Student: The target is a DUF1579 domain-containing protein from Pedobacter sp.

Target sequence: MEAEVTMLFDGRFLKYDYQSSLNGKLFQGQMIWAYDLGNEKCQCSWVDTFHMGTGILHSEGQATANGFVVTGSYGWIGIDEPWGWRTELEINGDNQFTVTAYNISPQGEEAKATETIYLRKS

Starting binder: PREKFEELEKMVDEAGDDPEKVLEVAYKIKELLESSGLQGFLSNLDPILYWVKKQVKAHKNADPDRRKEIMEDIKEKMRLFIRYVKEYL

In silico complex, binder last:
């Protein structure tokens, strides 16, 4: 999986773009990360071509010592209880960061959905 | 694995008015995803599986018109998921 991190508008937002393939079919995604000073929250908006929906996942949470932890909710029309999705970003040094996501049932049961370790290219 | 997903889609079509058969297909899909290296789809399937379990219970308590609506809805969502997976195969 390849990704690019871009600072937007003099570092006010962070854009994280990625692409990969499964059985030769390309999939892509994008996250916009922000810190909302007025509400003291980290925010992330996410779109991805791999998921069945065409919506935007909005997540909110807090900065950590080495990154962010944000949670959002998602669902389908006609499916009556939303699920949770927690995304954790951890900076592992100057050349590495890790993005981990958890799927959270309406009952609060969690399963790790993805874990991607990004290494800086030279 | 495409052929196996096509067999599972046919099983959905053949479920008649028995929501338990659709639930059985959902569990078979989960097993097939795991054995085929397609675990990335589990986050999409698990909400549908949870929801189908609730629809099975609702179907037991419903009148005939409502039962028909429930069956059409669970079949439609299961077919949508299977077809979506097949786009990657």
């Amino acid at each position: 999986m390849e990704a690019e991190v871009t600072m937007l508008f003099d570092g006010r937002f962070l854009k994280y773009d990625y692409q990969s393939s499964l059985n030769g079919k390309l999939f892509q995604g994008q996250m916009i990360w922000a810190y909302d000073l007025g509400n003291e929250k980290c925010q992330c908006s996410w779109v991805d071509t791999f998921h069945m929906g065409t919506g935007i996942l909005h997540s909110e949470g807090q900065a950590t010592a080495n990154g962010f932890v944000v949670t959002g909710s998602y669902g389908w029309i006609g499916i009556d209880e939303p699920w949770g999705w927690r995304t954790e970003l951890e900076i592992n040094g100057d050349n590495q960061f890790t993005v981990t996501a958890y799927n959270i049932s309406p009952q609060g049961e969690e399963a790790k959905a993805t874990e991607t370790i990004y290494l800086r290219k030279s | 694995p495409r052929e196996k997903f096509e067999e599972l889609e046919k099983m959905v079509d053949e479920a008649g008015d028995d929501p338990e058969k659709v639930l059985e297909v959902a569990y078979k899909i989960k097993e097939l995803l795991e054995s085929s290296g397609l675990q990335g789809f589990l986050s999409n399937l698990d909400p549908i599986l949870y929801w189908v379990k609730k629809q099975v219970k609702a179907h037991k308590n419903a009148d005939p018109d409502r039962r028909k609506e429930i069956m059409e809805d669970i079949k439609e969502k299961m077919r949508l998921f299977i077809r979506y997976v097949k786009e990657y195969l």

Tutor: Every structure and change in binding described here is a computational prediction, not an observation.

Student: The first round changes the binder's Ser43 to Asn. The serine packs on target Trp85, and its backbone hydrogen-bonds to target Asn103. What happens?

Tutor: The edit is predicted to be damaging. No reliable binding pose emerges; perhaps the larger side chain lacks room.

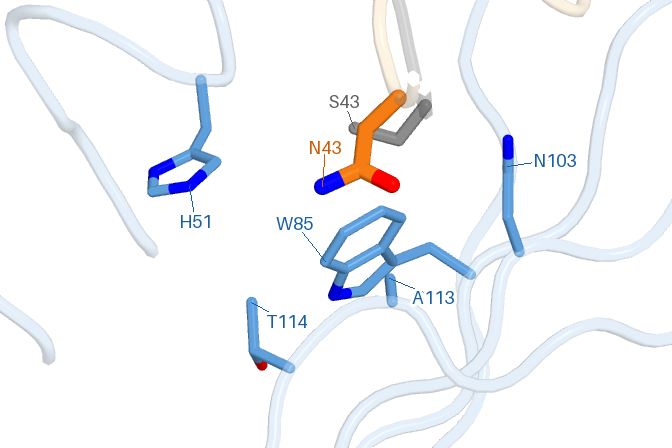
Ser43 to Asn near target Trp85 and Asn103, with the old side chain gray, the new one orange and target residues blue. Here and below, any dashes link polar atoms that lie close in one sampled model; the discussion ignores those that don't recur across predictions.

Student: What about Gly40 to Leu? The glycine only grazes target Phe50.

Tutor: That is expected to help greatly, and it becomes the incumbent, the best design so far. Leucine packs on target Phe27 and Phe50, probably burying aromatic surface that glycine leaves uncovered.

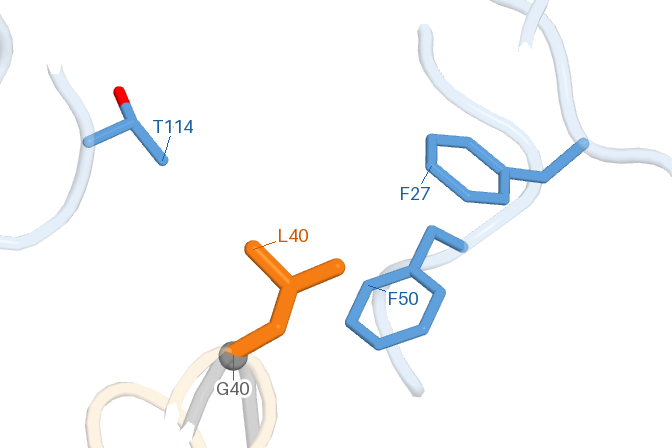
Gly40 to Leu beside target Phe27 and Phe50.

Student: Next come Pro47 to Arg and Glu87 to Met. The proline rests on target Tyr74 and Trp83, and the glutamate forms a salt bridge with target Lys25.

Tutor: The pair is expected to hurt. Arginine adds target Trp76 and Ile79, but the salt bridge disappears. Placing a charge among hydrophobic residues could also be costly.

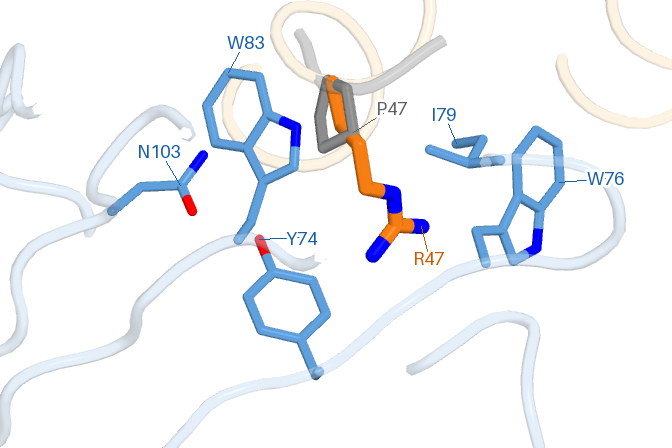
Pro47 to Arg among target Tyr74, Trp76, Ile79 and Trp83.

Student: And Ile48 to Trp with Glu87 to Asp? They contact target Trp76 and Lys25, respectively.

Tutor: Together they are predicted to be damaging. Tryptophan gains no new partner, and Asp87 has a backbone hydrogen bond in place of the salt bridge. Binder Asn44 and Phe81 lose target Met52, so the extra bulk may disturb nearby packing.

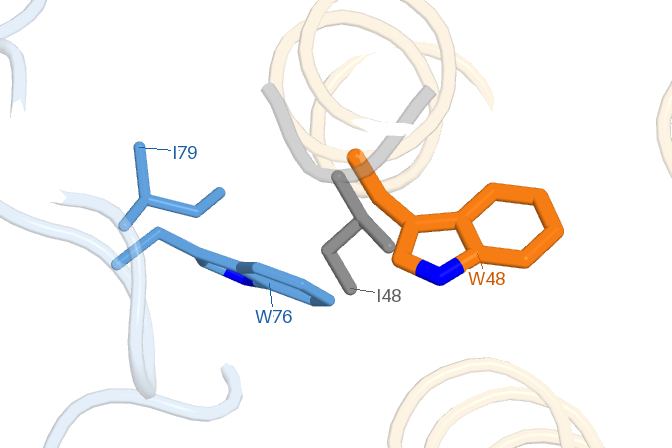
Ile48 to Trp near target Trp76 and Ile79.

Student: Suppose Glu87 to Asp, at that Lys25 bridge, comes with Phe81 to Leu, which packs on target Met52?

Tutor: This is expected to hurt badly, leaving no dependable pose. Phe81 may supply packing that leucine cannot, though both residues change at once.

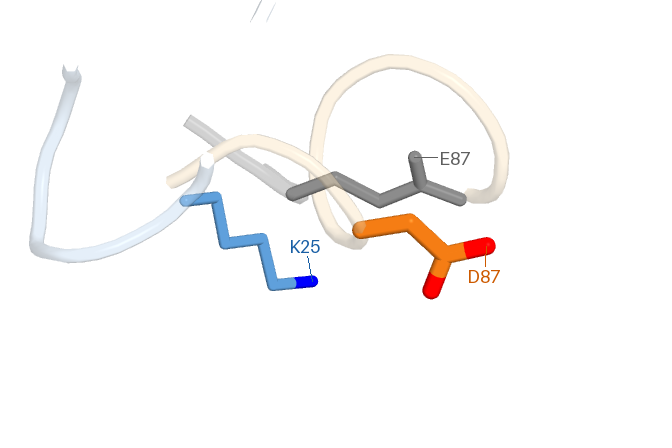
Glu87 to Asp beside target Lys25.

Student: Now Pro47 to Met and Tyr84 to Trp. Proline sits on target Tyr74 and Trp83; tyrosine packs on target Phe50, His51 and Met52, hydrogen-bonding to the backbone of the first two.

Tutor: The combination is predicted to be advantageous and becomes the incumbent. Methionine adds target Gly75, Trp76 and Ile79, while Trp84 keeps only Phe50. Flexible, nonpolar packing may outweigh the lost hydrogen bonds, but neither edit alone can take the credit.

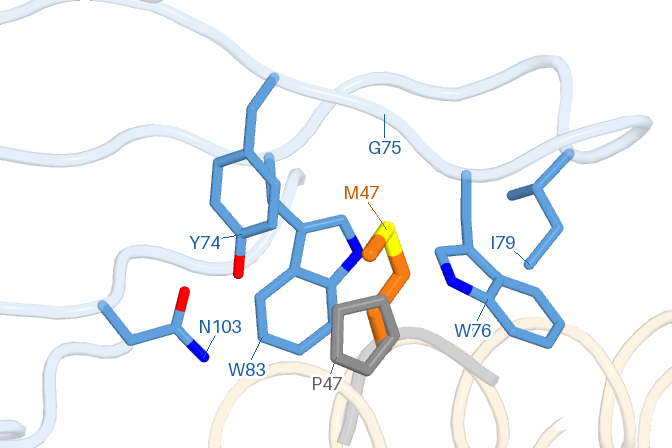
Pro47 to Met among target Tyr74, Gly75, Trp76, Ile79 and Trp83.

Student: How does Leu80 to Ser fare? The leucine now lies against target Trp76.

Tutor: It is predicted to be tolerated, with no clear gain, so Leu80 stays. Serine hardly reaches Trp76, suggesting that this contact contributes little.

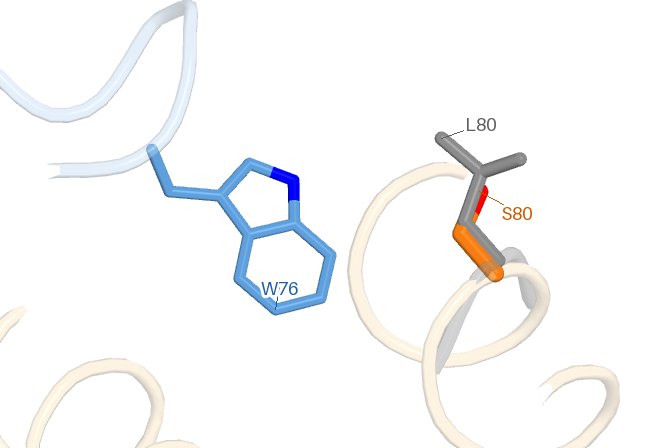
Leu80 to Ser beside target Trp76.

Student: What of Lys77 to Leu with Glu87 to Leu? The lysine lies along target Trp76, Gly78 and Ile79, and the glutamate now has a backbone hydrogen bond to target Lys25.

Tutor: They are predicted to be severely damaging, and no convincing pose remains. These sites may prefer polar side chains, though either edit could be responsible.

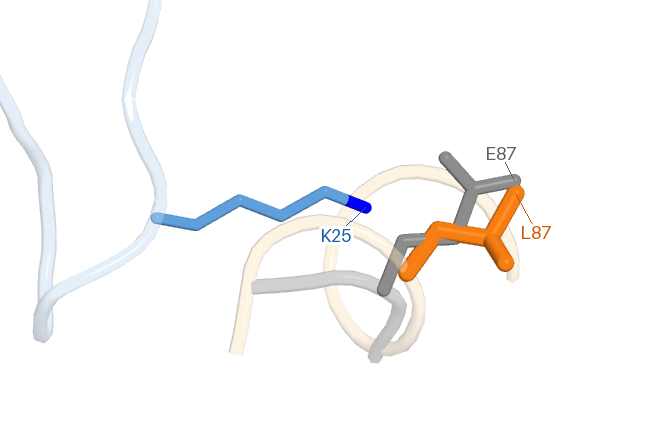
Glu87 to Leu near target Lys25, overlaid on the earlier design's pose.

Student: And Lys77 to Arg alone, against that same target loop?

Tutor: That is expected to make little difference, and the incumbent stands. Arginine gives up target Ile79 but hydrogen-bonds to the backbone of target Ile77, plausibly an even trade between long, positive side chains.

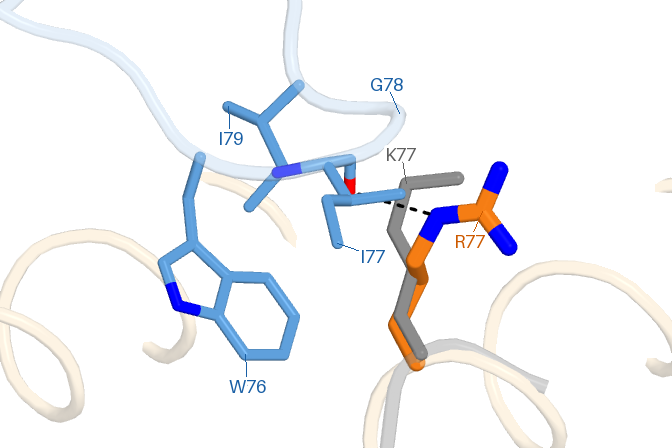
Lys77 to Arg along target Trp76, Ile77, Gly78 and Ile79.

Student: Take Leu40 to Met with Tyr50 to Arg. The leucine covers target Phe27 and Phe50, and the tyrosine target Trp83, Pro106 and Gln107.

Tutor: Expect this to hurt greatly: the binder has no credible placement. Losing a flat ring against tryptophan and proline is a possible cause, but the methionine may share the blame.

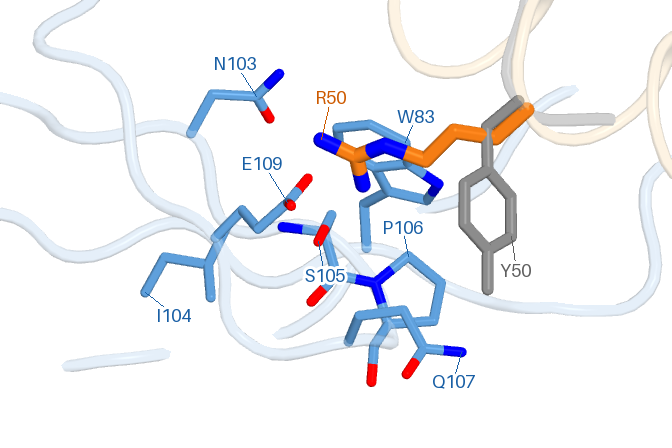
Tyr50 to Arg near target Trp83, Pro106 and Gln107, overlaid on the earlier design's pose.

Student: Then Asp46 to Met and Lys54 to Tyr? The aspartate touches target Trp83, and the lysine forms a salt bridge with target Glu81.

Tutor: Those are predicted to be highly damaging, with no trustworthy pose. Tyrosine cannot replace the charge pairing, and methionine might crowd Trp83.

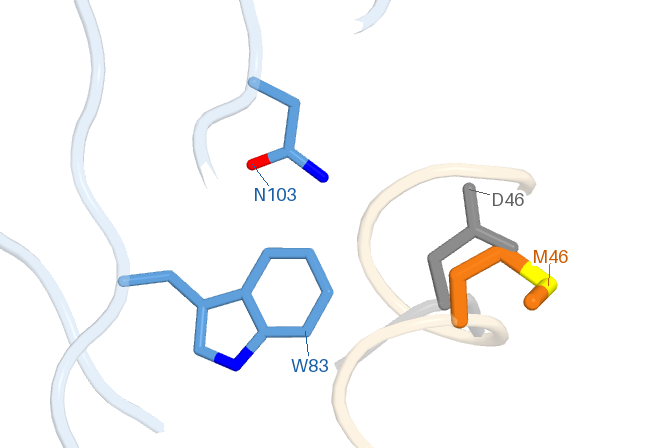
Asp46 to Met near target Trp83 and Asn103, overlaid on the earlier design's pose.

Student: How about Glu87 to Asp with Leu89 to Thr? The first has its backbone bond to target Lys25; the second brushes target Asn23.

Tutor: The pair is predicted to be tolerated, without displacing the incumbent. Both new residues make only glancing contact. This hints that the partner edits mattered more in the earlier Asp87 rounds, although the incumbent has since changed.

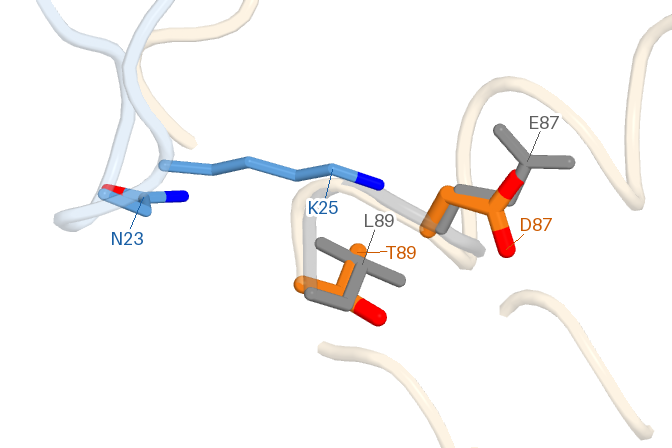
Glu87 to Asp and Leu89 to Thr near target Asn23 and Lys25.

Student: What follows from Leu40 to Ile and Trp51 to Tyr? Leucine packs on target Phe27 and Phe50, tryptophan on target Ile79.

Tutor: Predicted binding hardly changes, so neither is kept. Isoleucine holds both phenylalanines, and tyrosine retains Ile79 while adding target Asp80. Similar chemistry seems sufficient here.

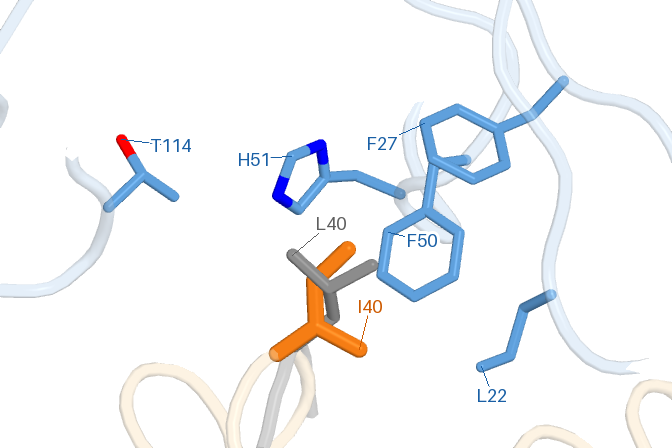
Leu40 to Ile near target Leu22, Phe27 and Phe50.

Student: And Asn44 to Val with Ile48 to Phe? Asparagine skims target His51, Tyr74 and Trp76, while isoleucine packs on Trp76.

Tutor: These too are predicted to be tolerated, and the incumbent remains. Valine packs on Trp76 while phenylalanine only grazes it and target Ile79, so gain and loss may cancel.

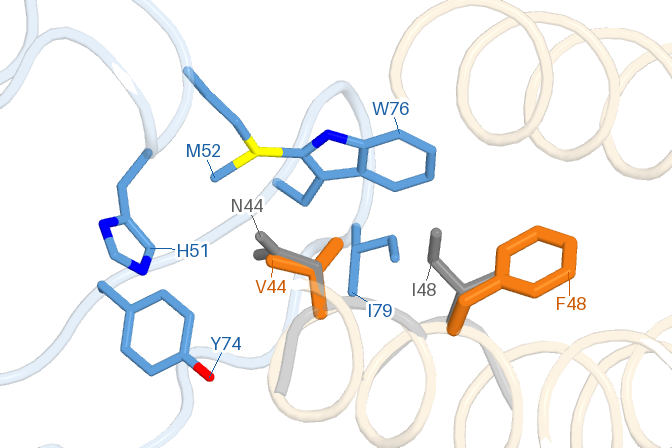
Asn44 to Val and Ile48 to Phe near target His51, Tyr74, Trp76 and Ile79.

Student: Now Lys77 to Arg, along target Trp76, Gly78 and Ile79, joins Trp84 to Tyr, on target Phe50.

Tutor: That is expected to hurt. Arginine again bonds to the target Ile77 backbone, while tyrosine trades Phe50 for target Met52. Since Arg77 alone was neutral, the loss of tryptophan is the likelier cause.

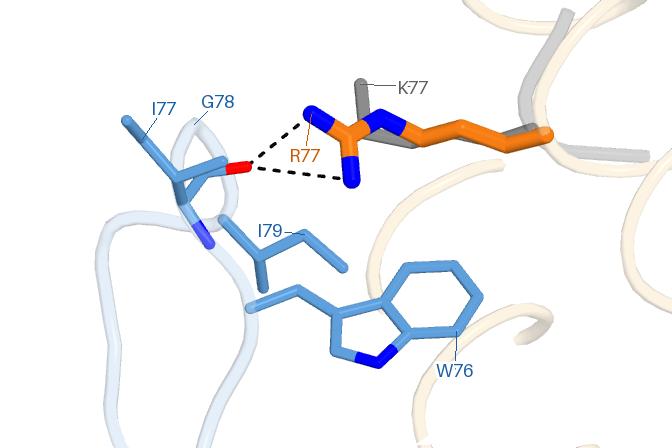
Lys77 to Arg beside target Trp76, Ile77, Gly78 and Ile79.

Student: What about Asn44 to Lys with Tyr88 to Trp? Asparagine skims target His51, Tyr74 and Trp76; tyrosine packs on target Leu22, Lys25 and Phe50, with a backbone bond to target Asn23.

Tutor: The pair is expected to help and becomes the incumbent. Lysine packs on Tyr74 and Trp76 and hydrogen-bonds to the His51 backbone. Tryptophan keeps the tyrosine's contacts and adds target Leu26 and Phe27. Greater reach could pay off at either position.

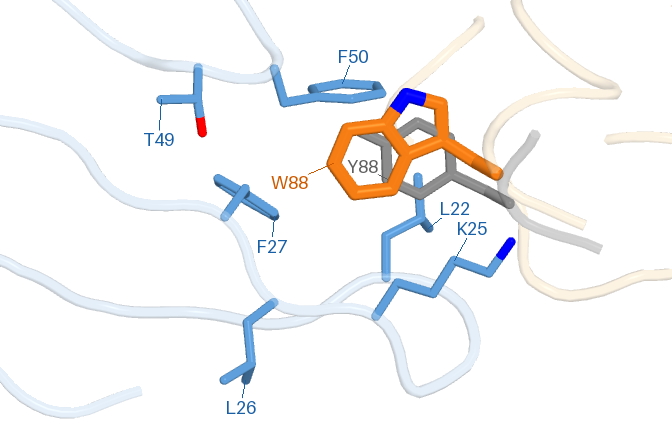
Tyr88 to Trp among target Leu22, Lys25, Leu26, Phe27 and Phe50.

Student: Consider Trp84 to Leu and Trp88 to Arg. Trp84 now covers target Phe50 and Trp76, and Trp88 the patch just described.

Tutor: A large penalty is predicted, making this very damaging. Leucine leaves Phe50 for target Met52, keeping Trp76. Arginine packs only on Phe50, and its hydrogen bonds to the backbone of target Phe50 and His51 apparently cannot offset the lost packing.

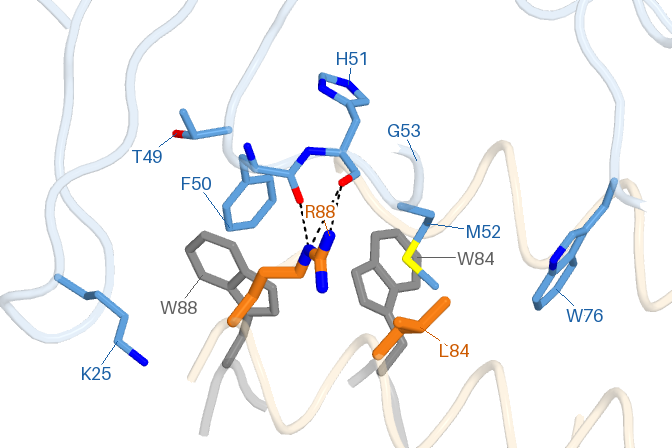
Trp84 to Leu and Trp88 to Arg near target Lys25, Phe50, His51, Met52 and Trp76.

Student: And Phe41 to Asp with Met47 to Tyr? Phenylalanine packs on target Leu22 and Phe50, methionine on target Tyr74, Gly75, Trp76, Ile79 and Trp83.

Tutor: These are expected to hurt. The binder shifts: Asp41 hydrogen-bonds to target Asn103 and Tyr47 to target Glu81, while binder Leu40 loses both phenylalanines. Putting a charge in place of Phe41 may loosen that hydrophobic cluster.

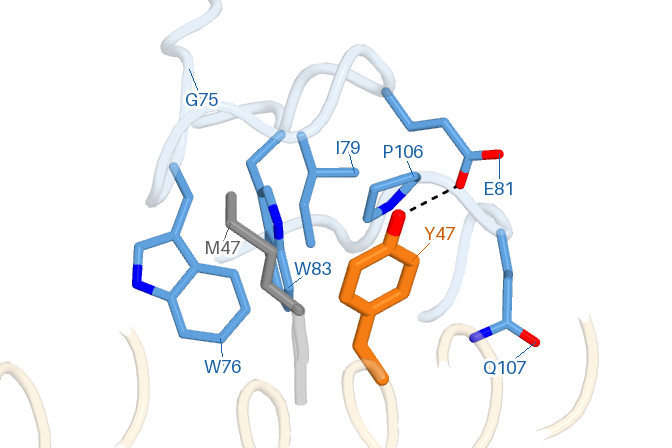
Met47 to Tyr among target Trp76, Ile79, Glu81, Trp83 and Pro106.

Student: What about Phe41 to Leu, on target Leu22 and Phe50, with Lys77 to Arg, now on target Ile77, Gly78 and Ile79?

Tutor: They are predicted to be damaging, so the incumbent holds. Leucine keeps both partners, while arginine swaps its packing for the Ile77 backbone bond. Arg77 was neutral earlier, which casts suspicion on the smaller leucine, but the contacts do not settle it.

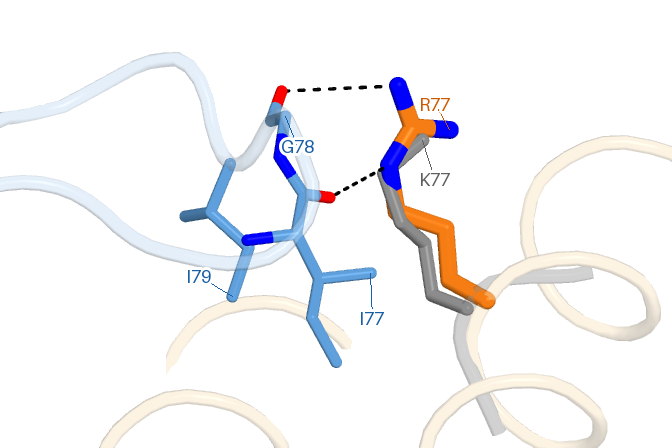
Lys77 to Arg near target Ile77, Gly78 and Ile79.

Student: Which design comes out best overall?

Tutor: The one carrying Gly40 to Leu, Asn44 to Lys, Pro47 to Met, Tyr84 to Trp and Tyr88 to Trp. It is predicted to bind far better than the start, with a confidently modelled interface.

Final binder: PREKFEELEKMVDEAGDDPEKVLEVAYKIKELLESSGLQLFLSKLDMILYWVKKQVKAHKNADPDRRKEIMEDIKEKMRLFIRWVKEWL

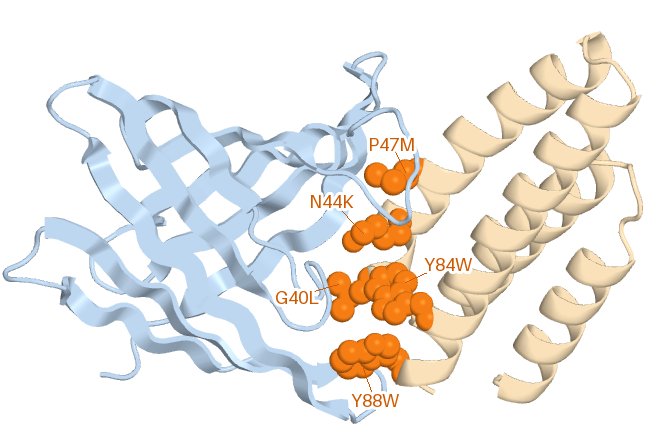
The final complex, with the target pale blue, the binder pale orange and side chains that differ from the start as orange spheres.

Student: So what does this target want from a binder?

Tutor: The predictions favor hydrophobic cover on two patches. Around target Leu22, Phe27 and Phe50, the binder does best with leucine or isoleucine at 40, the clearest single lesson, supported by Phe41, Trp84 and Trp88. Around target Tyr74, Trp76, Ile79 and Trp83, they favor flexible Met47, long Lys44 and aromatic rings at 50 and 51. Nearby, keep Ser43 small, a long positive residue at 77 and Lys54 opposite target Glu81. Positions 80 and 89 seem permissive.

They disfavor asparagine at 43 and designs that put charges at 41, 47, 50 or 88, shrink the rings at 41, 81 or 84, or replace the charges at 46, 54, 77 or 87 with hydrophobic groups. Most of those warnings come from paired edits, so the blame on any one position is provisional.